# Side-chain replacements in a minibinder against an HPt domain

The binder covers a helical surface on an HPt domain-containing protein from Sphingomonadaceae. Small and hydrophobic side chains form the middle of this surface, beside an exposed histidine, and charged and polar residues line its edges. The binder is an 86-residue miniprotein with three helices.

Target sequence: MSGPDQKMEMLRERFHRRAASDRAEMVVALRQGDLPQLLRLAHGLAGIAAIFGYREVSVRASALEDGIERELDGTALADLGGALIAALDEVGGSSCDRRT

Starting binder sequence: SEEEREELEEFRRGLPKDLRFAREKFGGAPAEELEAYVEFLEVRIPEIEAELARRPSRFTFKLLRMAVAMLAVAEIYYREARRAER

The two are predicted to dock like this:
């Protein structure tokens, strides 16, 4: 395969590392009730995850973003955040290649 | 039409957020990374455009808006990074 495929894989790897970092920050933001931070993380993931083909992450991130903007209560936001975190865990598990 | 006007309003509200994300993501990025993103987005954007044309949705519209914002910022920062090398 040519250099474009190598560059694509480099960017995808960077996405996976960033997603792991975002997941960790999201857990903290949920625990602290830091809605501005949670919104920033959700907005970024909603846009970039699907660009790399991770549609489920993007869908759940968009749902969390919408929930924050519509001022849903803390229980609803925690549920939406948990669903997004679960989707991020699925990406992290696959990218770690612990499966054979 | 009313649908077109609503799409324009969502674009106007969301584009600043997309641009802010893109500036934060690409700020300080090396020229090689910026170039890789430009090449990647130039392939992805037509694919997203085709999906939007085939099956219009708010989700796909927002995805295209983000991808376009990222491309615009990456191109600007790439030119700046290359200019600074001279």
């Amino acid at each position: 395969m040519s250099g474009p495929d190598q560059k694509m894989e480099m960017l995808r790897e960077r996405f996976h590392r960033r997603a792991a970092s975002d997941r960790a920050e999201m857990v903290v933001a949920l625990r602290q009730g830091d809605l501005p931070q949670l919104l920033r993380l959700a907005h970024g993931l909603a846009g970039i995850a699907a660009i790399f083909g991770y549609r489920e992450v993007s869908v759940r991130a968009s749902a969390l973003e919408d929930g924050i903007e519509r001022e849903l209560d803390g229980t609803a936001l925690a549920d939406l955040g948990g669903a997004l975190i679960a989707a991020l865990d699925e990406v992290g598990g696959s990218s770690c290649d612990r499966r054979t | 039409s009313e649908e077109e006007r609503e799409e324009l309003e969502e674009f106007r509200r969301g584009l600043p957020k997309d641009l802010r994300f893109a500036r934060e993501k690409f700020g300080g990025a090396p020229a090689e990374e910026l170039e890789a993103y430009v090449e990647f987005l130039e392939v992805r954007i037509p694919e997203i455009e085709a999906e939007l044309a085939r099956r219009p949705s708010r989700f796909t519209f927002k995805l295209l808006r983000m991808a376009v914002a990222m491309l615009a910022v990456a191109e600007i920062y790439y030119r700046e990074a290359r200019r600074a090398e001279r």

All structures and binding effects described here are computed predictions, not measurements. Each design is made from, and compared with, the best one so far, called the baseline.

## 1. D18R

D18R, in binder helix 1, is predicted to destabilize the complex severely. The aspartate hydrogen-bonds to target H43, whereas the arginine variant cannot be placed reliably on the target. A long, positive side chain probably fits poorly where a short acid meets the histidine. The starting design remains the baseline.

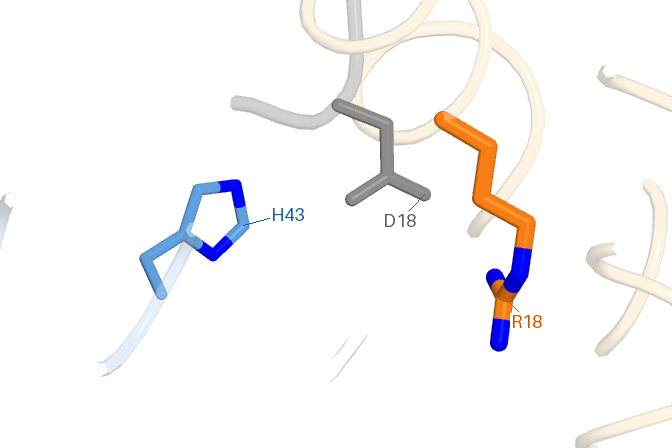
D18R beside target H43, with the old side chain in gray, the new one in orange and target residues in blue. The close-ups each come from a single predicted structure, whose polar contacts are dashed; a bond that most other predictions lack is treated as absent in the text.

## 2. K17R and L63D

With K17R in helix 1 and L63D in helix 3, predicted affinity is higher, and this design becomes the baseline. Like the lysine, R17 rests against target H43 and forms salt bridges with target E65 and E69. D63 keeps the leucine's contact with target A50 but gives up I51, while binder M70 gains contact with I51. Neither replacement can be credited separately.

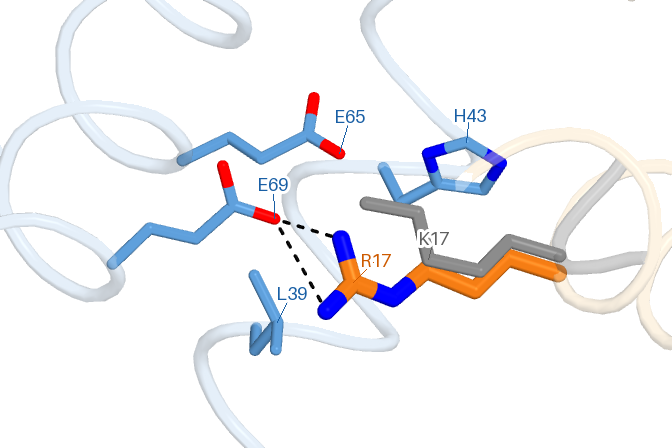
K17R with target L39, H43, E65 and E69.

## 3. E33W and E39D

The helix 2 replacements E33W and E39D are predicted to be deleterious and are dropped. W33 still lies against target R14 but cannot reproduce the glutamate's salt bridge, while D39 preserves the bridge to target K7. The lost charge pair is a plausible cause, although the shorter acid may also contribute.

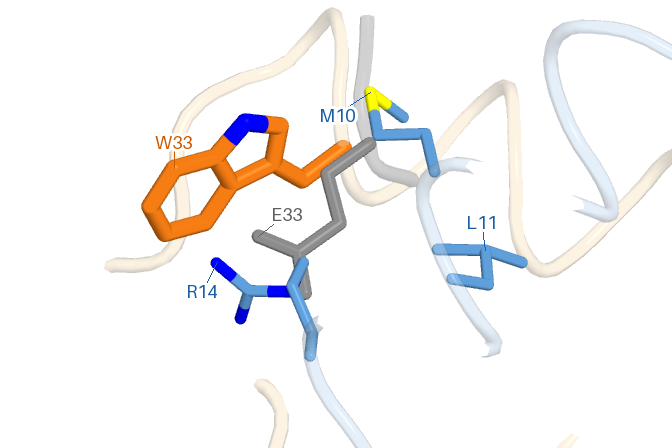
E33W with target M10, L11 and R14.

## 4. F59Q

F59Q, in helix 3, is predicted to stabilize the complex and joins the baseline. The phenylalanine lies across target S58, V59 and S62. Glutamine keeps the valine contact and hydrogen-bonds to the serines, suggesting that an amide suits this hydroxyl-bearing patch better than a nonpolar ring.

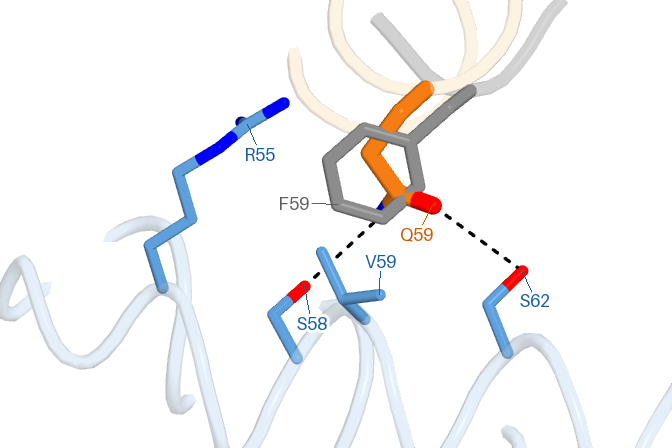
F59Q with target R55, S58, V59 and S62.

## 5. F40Y and R58K

Combining F40Y in helix 2 with R58K in helix 3 lowers predicted affinity, so the baseline stands. Y40 retains the contacts with target M8, L11, I51 and F52 and adds a hydrogen bond to the I51 backbone. K58 loses the arginine's salt bridge to target D66 and sits near the positive target R70. That electrostatic cost may outweigh the new bond, or the hydroxyl may itself be unwelcome in a nonpolar site.

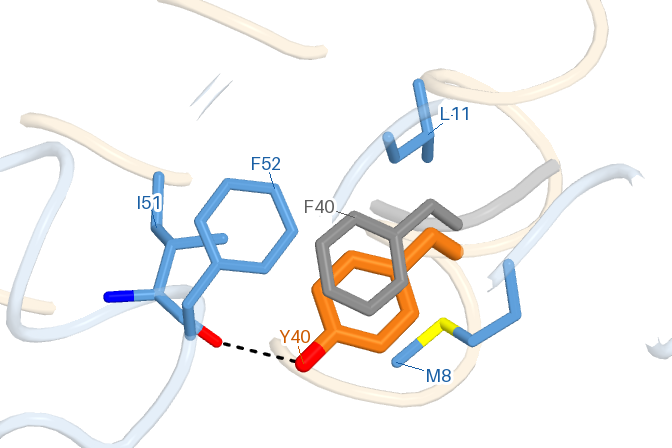
F40Y with target M8, L11, I51 and F52.

## 6. F21Y and M70F

With F21Y in helix 1 and M70F in helix 3, the modelled interface deteriorates sharply, and neither is kept. F21 touches target G44 and I48, whereas Y21 touches H43 and G44. F70 meets target I48 and I51, as the methionine does. The added hydroxyl or the rigid ring may disturb the fit around I48, but these modest contact changes do not clearly explain so large a loss.

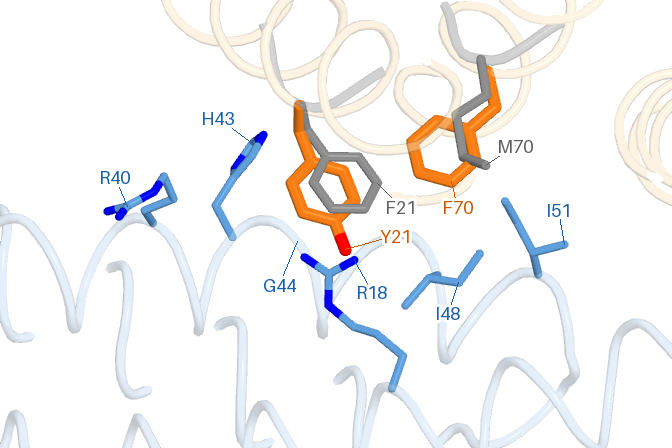
F21Y and M70F with target R18, R40, H43, G44, I48 and I51.

## 7. R17Y

The R17Y design is less likely to bind, by the model, and is set aside. Tyrosine only grazes target H43 and cannot form the arginine's salt bridges to E65 and E69. This acidic edge of the target appears to call for a positive partner.

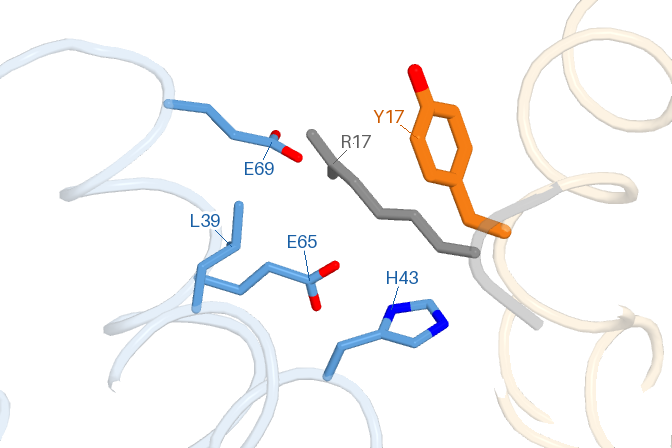
R17Y with target L39, H43, E65 and E69.

## 8. D18Y and R44D

D18Y and the helix 2 replacement R44D are together predicted to be strongly deleterious and are discarded. In the baseline, D18 hydrogen-bonds to target H43, while R44 lies against target I51 and hydrogen-bonds to the backbone of A50 and I51. The variant has no dependable binding geometry. Either change could be responsible, since tyrosine replaces a compact acid with a bulky ring and aspartate lacks the arginine's reach and hydrogen-bond donors.

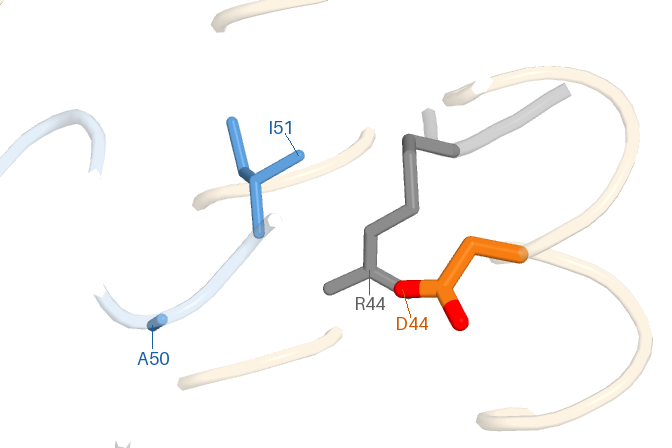
R44D with target A50 and I51.

## 9. R17Q and E39D

R17Q with E39D is predicted to destabilize the complex, leaving the baseline unchanged. Q17 stays against target H43 but loses the salt bridges to E65 and E69, and D39 here makes no persistent contact with target K7. Lost charge pairing is the likely cost, though it cannot be divided between the sites.

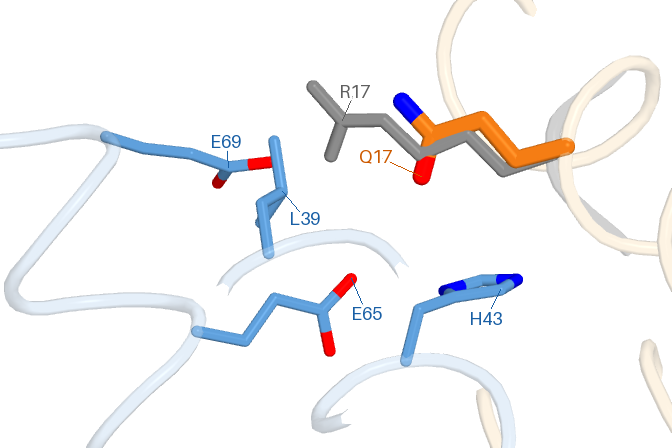
R17Q with target L39, H43, E65 and E69.

## 10. K25Y

K25Y, in helix 1, is predicted to be neutral, so the baseline stays. The lysine touches target I48 but puts a positive charge near target R18. Tyrosine removes that charge, contacts target R14, R18 and I48, and makes a backbone hydrogen bond with R14. Binder E24 also gains a salt bridge to R18. These contacts look favorable and do not explain the lack of benefit.

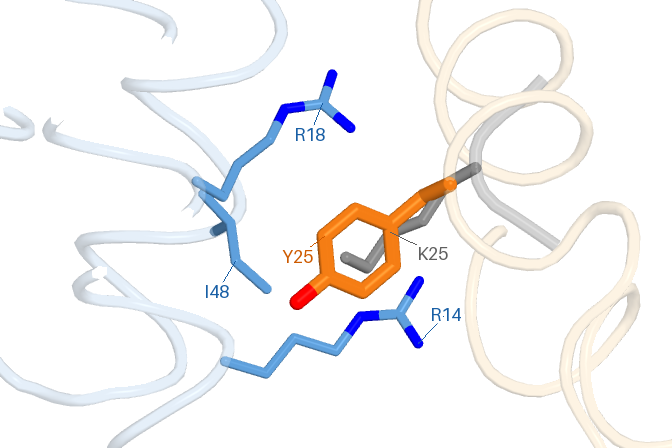
K25Y with target R14, R18 and I48.

## 11. D18N

With D18N, predicted affinity is much lower, and the aspartate is retained. Asparagine still hydrogen-bonds to target H43, although a backbone hydrogen bond with that residue disappears, as does the contact of binder A67 with target I51. Because the side chains are so similar in size, the result suggests that the carboxylate's charge or precise bonding geometry matters.

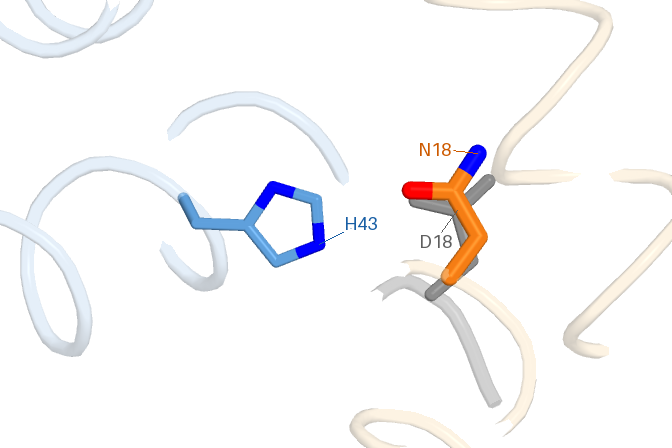
D18N with target H43.

## 12. Y37K

Y37K, in helix 2, is predicted to destabilize the complex greatly and is not adopted. The tyrosine sits against target L11 and F52, and with lysine the model finds no trustworthy arrangement of the complex. Exchanging a broad ring for a flexible, charged chain probably leaves this hydrophobic patch poorly covered.

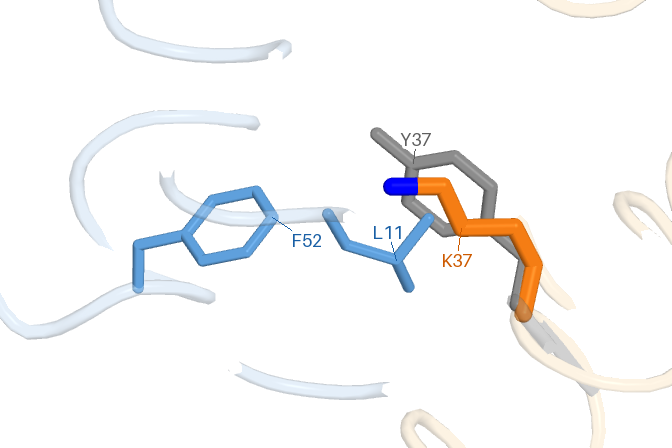
Y37K laid onto the earlier design's pose, with target L11 and F52.

## 13. R17K and Y37K

Pairing R17K with Y37K makes the design far less likely to bind, by the model, and the baseline holds. Its placement is again too uncertain to assign contacts. Lysine at position 17 reaches target E65 and E69 in the starting design, whereas Y37K alone causes a large predicted loss, so the missing ring is probably the main cause.

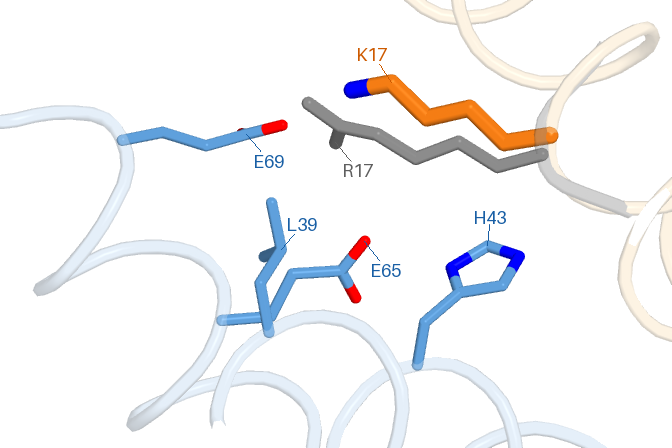
R17K laid onto the earlier design's pose, with target L39, H43, E65 and E69.

## 14. L41I

L41I, in helix 2, leaves predicted affinity essentially unchanged, and leucine is kept. Either isomer contacts target I51, so this nonpolar site seems to tolerate a change in branching.

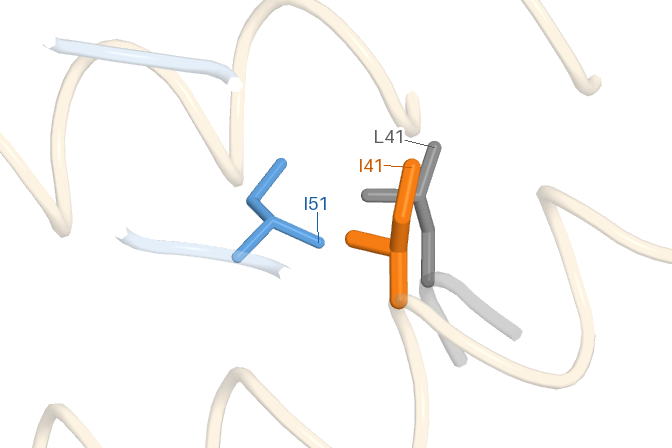
L41I with target I51.

## 15. K25Y and A29V

When K25Y is combined with the loop replacement A29V, the modelled interface improves, and both enter the baseline. Y25 lies against target R18 and I48, and binder E24 again pairs with R18. Binder Y37 trades its contact with target F52 for one with R14. V29 only brushes R14, while the alanine has no lasting target contact. Since K25Y alone is neutral in design 10, valine appears to help when Y25 is present, though its slight contact does not explain how.

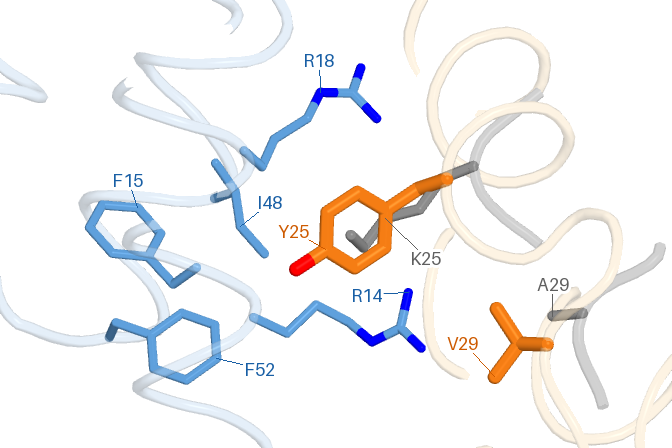
K25Y and A29V with target R14, F15, R18, I48 and F52.

## 16. S57V and F61Y

S57V in a loop and F61Y in helix 3 are predicted to be neutral and are not carried forward. Neither position engages the target consistently before or after replacement, which probably accounts for the result. Binder Q59 loses its hydrogen bond to target S58 without evident cost.

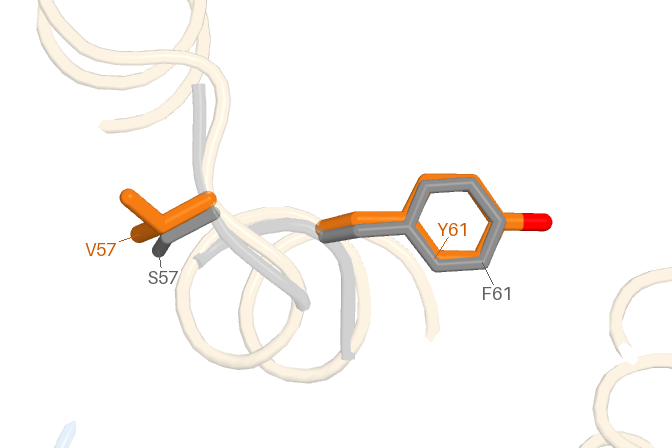
S57V and F61Y, with no target residue close enough to be drawn.

## 17. S1P and Y25Q

S1P at the N-terminus together with Y25Q gives lower predicted affinity, and the baseline is retained. Position 1 makes no stable target contact in either form. Q25 hydrogen-bonds to target R18 but loses the ring's packing against R18 and I48, and the salt bridge from binder E24 disappears. These losses point to position 25, although it is not tested separately.

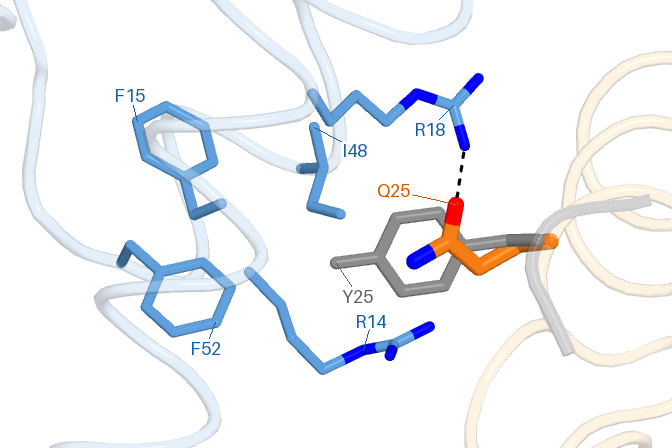
Y25Q with target R14, F15, R18, I48 and F52.

## 18. E24A and Y25L

E24A and Y25L, neighbors in helix 1, are predicted to be deleterious and are rejected. Alanine removes the salt bridge to target R18, and leucine touches target I48 but no longer R18. Leaving that arginine without these partners plausibly explains the loss.

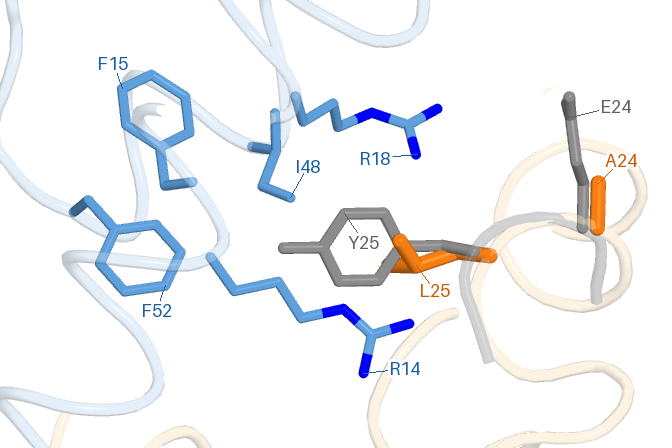
E24A and Y25L with target R14, F15, R18, I48 and F52.

## Final design

Design 15 is the best overall. It carries K17R, K25Y, A29V, F59Q and L63D, its interface is modelled with confidence, and its predicted binding is far better than that of the starting design.

Final binder sequence: SEEEREELEEFRRGLPRDLRFAREYFGGVPAEELEAYVEFLEVRIPEIEAELARRPSRQTFKDLRMAVAMLAVAEIYYREARRAER

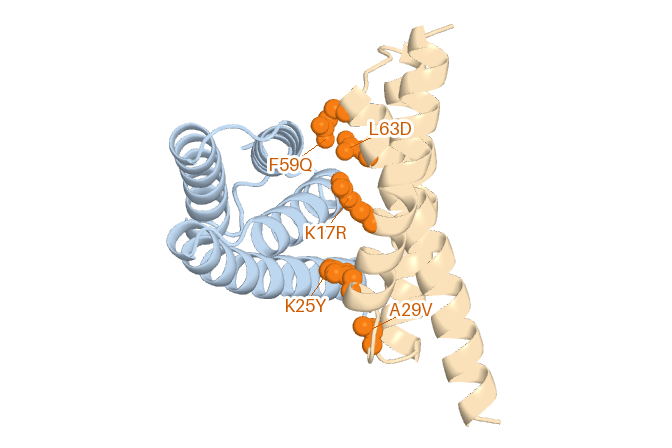
The final complex, with the target in pale blue, the binder in pale orange and side chains that differ from the start as orange spheres.

## What the target wants from a binder

Around target H43, the predictions favor aspartate at binder position 18 and a long, positive side chain at 17 that reaches target E65 and E69. Over the nonpolar center, they favor keeping binder F21, Y37, F40 and M70, with leucine or isoleucine at 41 and R44 bonding to the target backbone. The evidence for positions 21, 40, 44 and 70 comes only from paired replacements.

At the edges, the predictions favor complementary partners: binder Q59 for target S58 and S62, binder R58 for target D66, and acids at binder positions 24, 33 and 39 for target R18, R14 and K7, respectively. Binder Y25, spanning target R18 and I48, is favored in combination with V29.

The clearest changes to avoid are replacing binder D18, even with asparagine, putting lysine at 37, and combining F21Y with M70F. Designs that replace a salt-bridging residue at 17, 24 or 33 with an uncharged one also have lower predicted affinity.